# Mutating a minibinder against a glyoxalase-family protein

The target is a glyoxalase/fosfomycin resistance/dioxygenase domain-containing protein from Candidatus Pelagibacterales.

Target sequence: MKGFVMIGTNDLESSAKFYDKLLDIIGLKAIYSDNKRIGYAHRDEDDVEFYVTKPANGDVATCGNGTQVSFSTDSREKVNNFHKVGMDIGGKNEGLPGIRPSGGDVYYAYVRDLDGNKICAYTNSEI

Starting binder: GRRRRYTFRIRADNGSSEVLTKVGPASSAAFRAFDKRATDVFDAFLAANPDADYRPPVSFEYVDQ

Predicted starting complex, target first:
Amino acid sequence: MKGFVMIGTNDLESSAKFYDKLLDIIGLKAIYSDNKRIGYAHRDEDDVEFYVTKPANGDVATCGNGTQVSFSTDSREKVNNFHKVGMDIGGKNEGLPGIRPSGGDVYYAYVRDLDGNKICAYTNSEI
Amino acid sequence: GRRRRYTFRIRADNGSSEVLTKVGPASSAAFRAFDKRATDVFDAFLAANPDADYRPPVSFEYVDQ
């Protein structure tokens, strides 16, 4: 992505633990952190592509209906593990690993994070 | 049109497992029906096995026949 996405949380410490584990599966690590937000990038990247933040207006974080953040991966195994780890660390199932008719052969999995944000891992790889 | 075999599989470390298979049309409606059923089976499996770890792949797939 040539930019970044930002999602809100009501408990930054808990979200940091969640995303440290979840995003490690697909090659991202935290490269920015302060008392308001944490930023993740792929291991070889200098620019954050994904932030988890306390809302700027100080109100309760919400997740928008119809909003989703999707991460590309390089294998179906990583998509499966992303879903499994997400479930293990307190996420909720939002879509079992598999292909979808509208996505051709693209392989997806979906979890809801601790704040209800919809997070997707996918791959164009057939393996 | 073509028919597809929709398959869902899950296996836990306590030896419990479920396989759900259905043959139907290669359509969005058939996929959504199977997806709903597979999700119900998945949720029931986790509820019945709260202390067991389940192994990847927890997968939802279909193949042409």

All structures and outcomes here are computed by a structural model, and none has been verified by experiment.

## Y54A

The binder's Y54, in its third strand, rests against the target's K84 and hydrogen-bonds to it through the backbone. What happens with alanine there?

The predicted loss is large, and the model finds no reliable pose. Alanine keeps the backbone, so the missing ring probably matters. The starting design remains the parent, the best design so far.

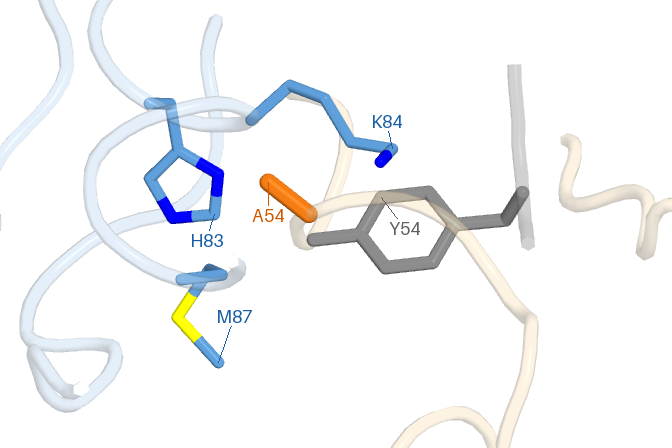
Y54A overlaid on the parent's pose near target H83, K84 and M87, with the old side chain gray, the new one orange and target residues blue. Here and below, any dashes link polar atoms that lie close in one sampled model; the description keeps to bonds found in a majority of the models.

## D53Y

Binder loop residue D53 forms a salt bridge with target K84 but lies near the similarly charged D88. How does tyrosine compare?

By the model, this variant is far less likely to bind, and it is dropped. Its placement is uncertain, but a bulky ring may fit poorly where a short polar group met the lysine.

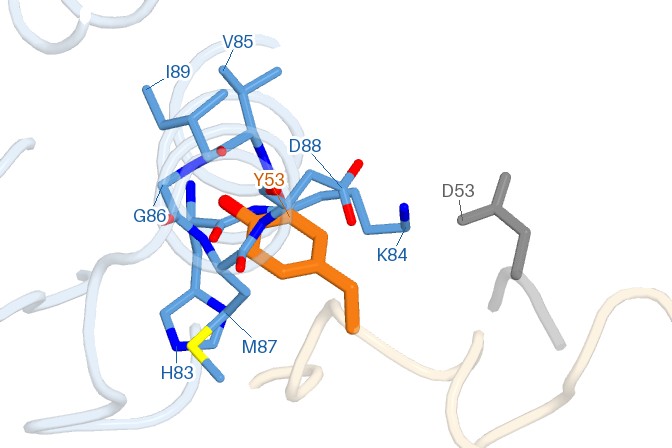
D53Y overlaid on the parent's pose, with target residues H83 through I89.

## Y54R

Can arginine take over from the binder's Y54 against target K84?

The mutation is predicted to be strongly deleterious, with no dependable pose, so the parent stays. A positive charge may be unwelcome beside lysine, though the alanine result suggests that losing the ring is damaging enough.

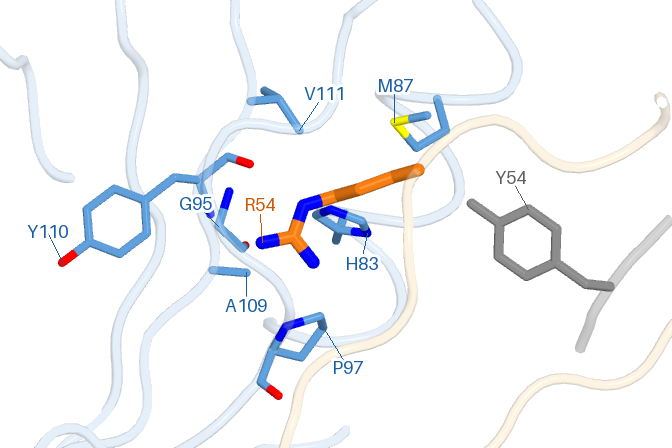
Y54R overlaid on the parent's pose, with target residues including H83, M87 and P97.

## F31L

F31, in the binder's helix, lies against R100 and P101 of a target surface that extends from a loop. What does leucine do there?

It is predicted to be neutral and is not kept. L31 preserves those contacts and also reaches I99, suggesting that nonpolar bulk serves here without being aromatic.

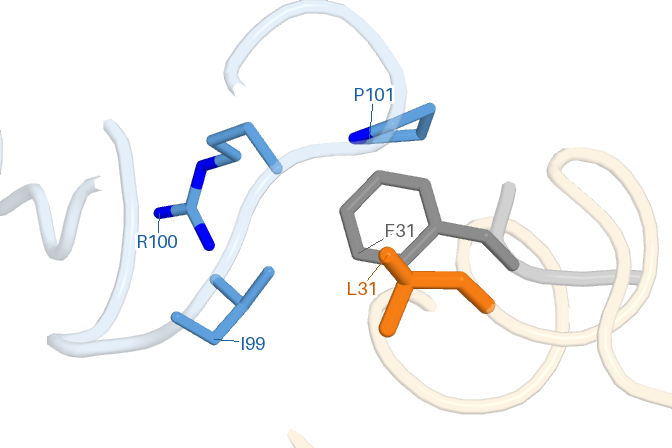
F31L beside target I99, R100 and P101.

## Y62K

Near the end of the binder's third strand, Y62 touches target I99. What if it becomes lysine?

The variant is expected to be a much weaker binder and is set aside. No convincing pose emerges, but a flexible, charged chain is probably a poor cover for isoleucine.

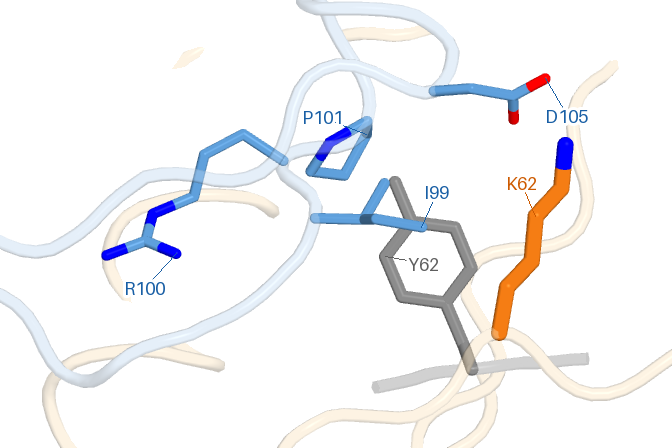
Y62K with target I99, R100, P101 and D105.

## Y62I

And if isoleucine replaces the binder's Y62 next to target I99?

This is a predicted loss, milder than with lysine, and the parent is unchanged. The pose is again unresolved. Nonpolar character may help, while tyrosine's shape or reach apparently adds something more.

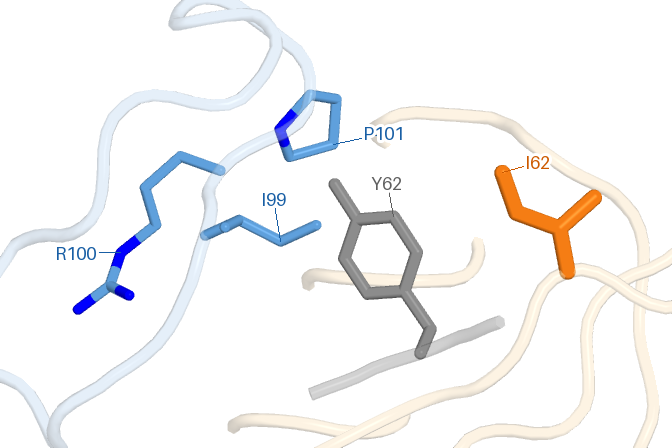
Y62I overlaid on the parent's pose, with target I99, R100 and P101.

## D53N

The binder's D53 sits between attraction to target K84 and repulsion from D88. What follows from swapping it for asparagine?

The mutation is predicted to stabilize the complex, and this design becomes the parent. N53 hydrogen-bonds to K84. Farther along, binder S59 now touches target L96 and hydrogen-bonds to the backbone of P97. Either those contacts or relief of the repulsion could account for the gain.

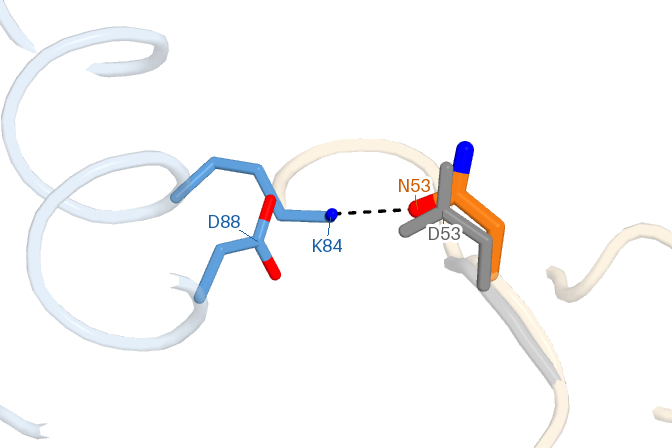
D53N with target K84 and D88.

## F60W

In this parent, F60 of the binder's third strand leans on target R100. How does tryptophan fare?

The model makes it less likely to bind, so F60 stays. W60 instead lies against P97 and hydrogen-bonds to its backbone. The larger ring seems to give up a more useful contact with R100.

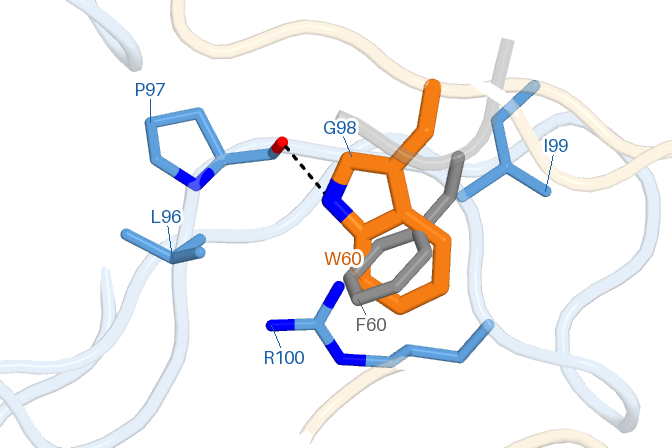
F60W along the target loop from L96 to R100.

## F60Y

What does tyrosine, just a hydroxyl larger, change about the binder's F60 and its contact with target R100?

A weaker binder is expected, and the mutation is not adopted. Y60 touches I99 and R100, but binder S59 loses contact with target L96. In this pose, the hydroxyl may nudge the strand out of place.

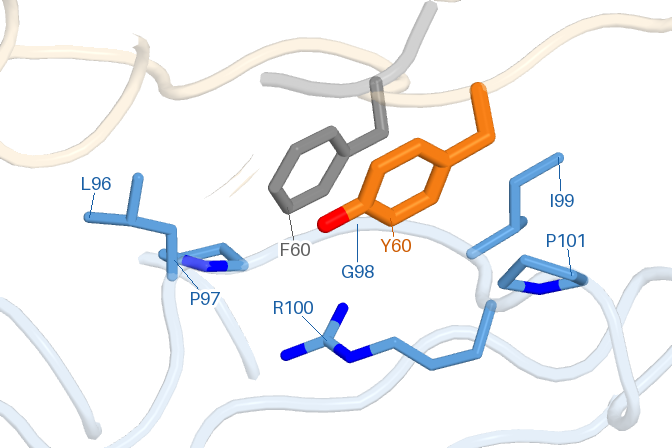
F60Y along target residues L96 to P101.

## P57E

P57, also in the binder's third strand, now sits against target P97. What is the effect of glutamate?

The result is a predicted gain, giving a new parent, D53N/P57E. The pose shifts, and E57 lies against target Y107. Binder R4 meets P101, P56 moves from N80 to P97, and V58 takes over L96 from S59, which also loses its backbone pairing with P97. Removing a proline may free the strand to settle differently, since no salt bridge appears to explain a benefit from the charge.

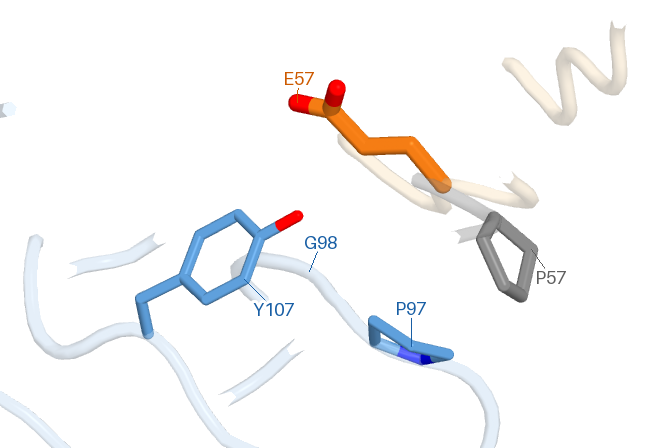
P57E with target P97, G98 and Y107, the old binder overlaid on the new pose.

## V58I

The binder's V58 contacts target L96 and G98, and its strand backbone hydrogen-bonds with those of P97 and I99. How does isoleucine perform?

It is predicted to be beneficial and joins the parent. I58 keeps the backbone pairing and the L96 contact, though not the one with G98. Both residues favor strands, and the extra carbon may fit better against L96, but the contacts alone do not explain the gain.

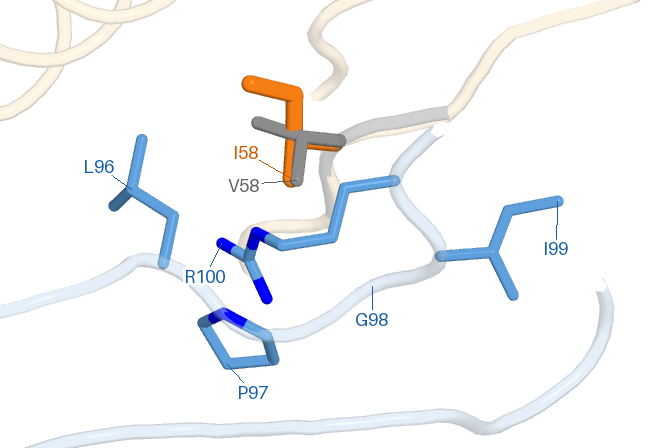
V58I beside target residues L96 to R100.

## F60Y on D53N/P57E/V58I

The binder's F60 now spans target I99, R100 and P101. What does tyrosine do in this setting?

Predicted binding is about the same, and F60 is retained. Y60 touches the same residues. The shifted pose perhaps leaves room for the hydroxyl, a reminder that a mutation's effect can depend on its parent.

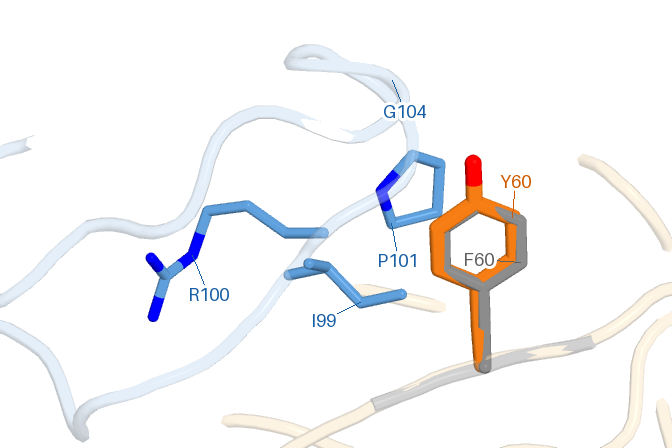
F60Y with target I99, R100, P101 and G104.

## N53D

In the binder's loop, N53 now only grazes target K84. What comes of restoring aspartate?

The reversal is predicted to be neutral, so N53 stays. The salt bridge with K84 returns, but exposed ion pairs often contribute little because water competes for both partners. Asparagine's earlier advantage seems to have depended on the earlier parent.

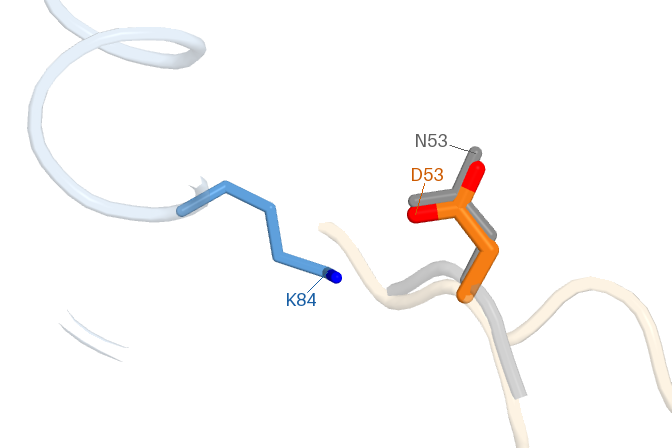
N53D next to target K84.

## S28D

S28, in the binder's helix, has no lasting contact with the target. Does aspartate there make a difference?

The model predicts essentially no change, and the parent stands. D28 does not engage the target either, which probably explains the indifference.

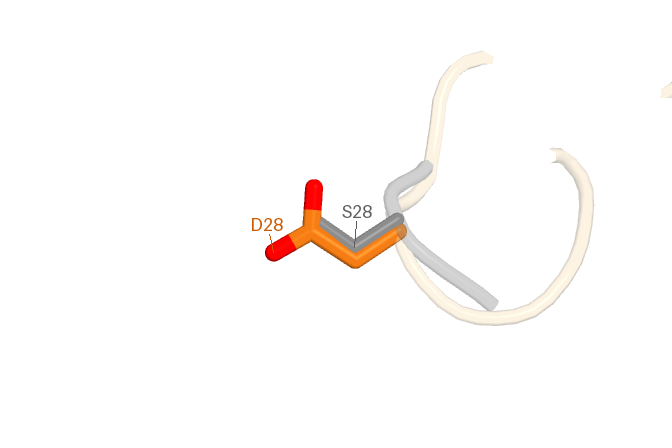
S28D, with no target residue close enough to be drawn.

## F60R

How does arginine behave in place of the binder's F60, which covers target I99, R100 and P101?

It is predicted to destabilize the complex severely and is discarded. The model cannot place this variant reliably. Losing the ring while bringing a positive charge toward R100 is a plausible cause.

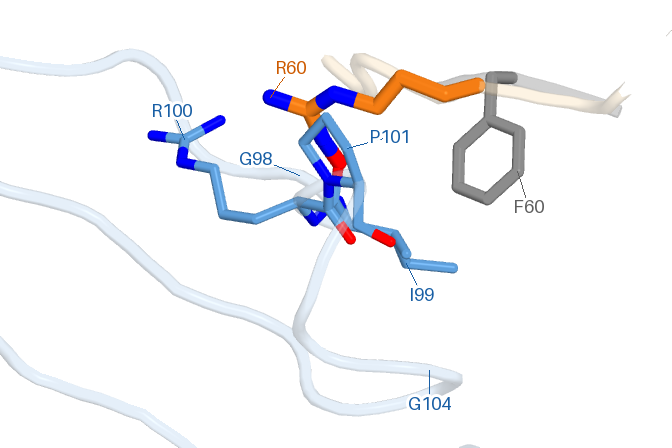
F60R with target residues G98 to P101 and G104.

## I58Y

The binder's I58 rests on target L96 and pairs through its backbone with P97 and I99. What happens with tyrosine?

The variant is expected to be a far weaker binder and is not kept. Y58 touches L96 and reaches R100, but the backbone bond to I99 disappears, as does binder S59's contact with I99. The ring probably pries the strand away from the target loop.

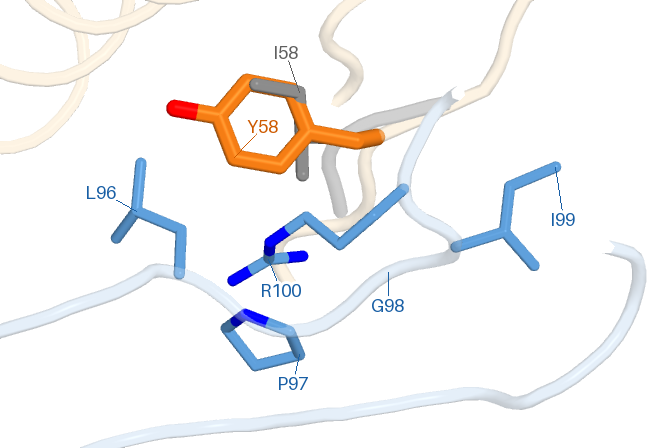
I58Y beside target residues L96 to R100.

## What the predictions favor

The best design is D53N/P57E/V58I, which has a confidently modelled interface and is expected to be a much stronger binder than the start.

Final binder: GRRRRYTFRIRADNGSSEVLTKVGPASSAAFRAFDKRATDVFDAFLAANPDANYRPEISFEYVDQ

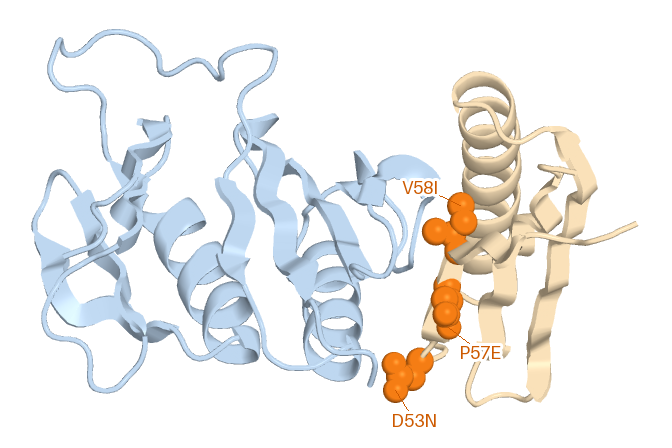
The final complex, with the target pale blue, the binder pale orange and the mutated side chains as orange spheres.

The predictions favor a binder strand that pairs with the backbone of target P97 and I99. Binder position 58 anchors it against L96 and does best with isoleucine. Position 57 does better with glutamate than proline, perhaps for backbone reasons. Over target I99, R100 and P101, position 60 suits phenylalanine, or tyrosine in the final pose, while nearby position 31 accepts phenylalanine or leucine.

Against target K84, the model prefers tyrosine at binder position 54 and a short polar residue, asparagine or aspartate, at 53. Tyrosine is also the best residue tried at 62, although it makes no steady contact in the final complex.

Other modelled contacts went untested. Binder F8 and F42 cover target L96, F42 also meets H83, M87 and N93, and R55 forms a salt bridge with E77.

The predictions argue against bulky rings at binder positions 53 and 58, tryptophan at 60, positive charges at 54, 60 and 62, and trading the tyrosines at 54 and 62 for smaller nonpolar side chains.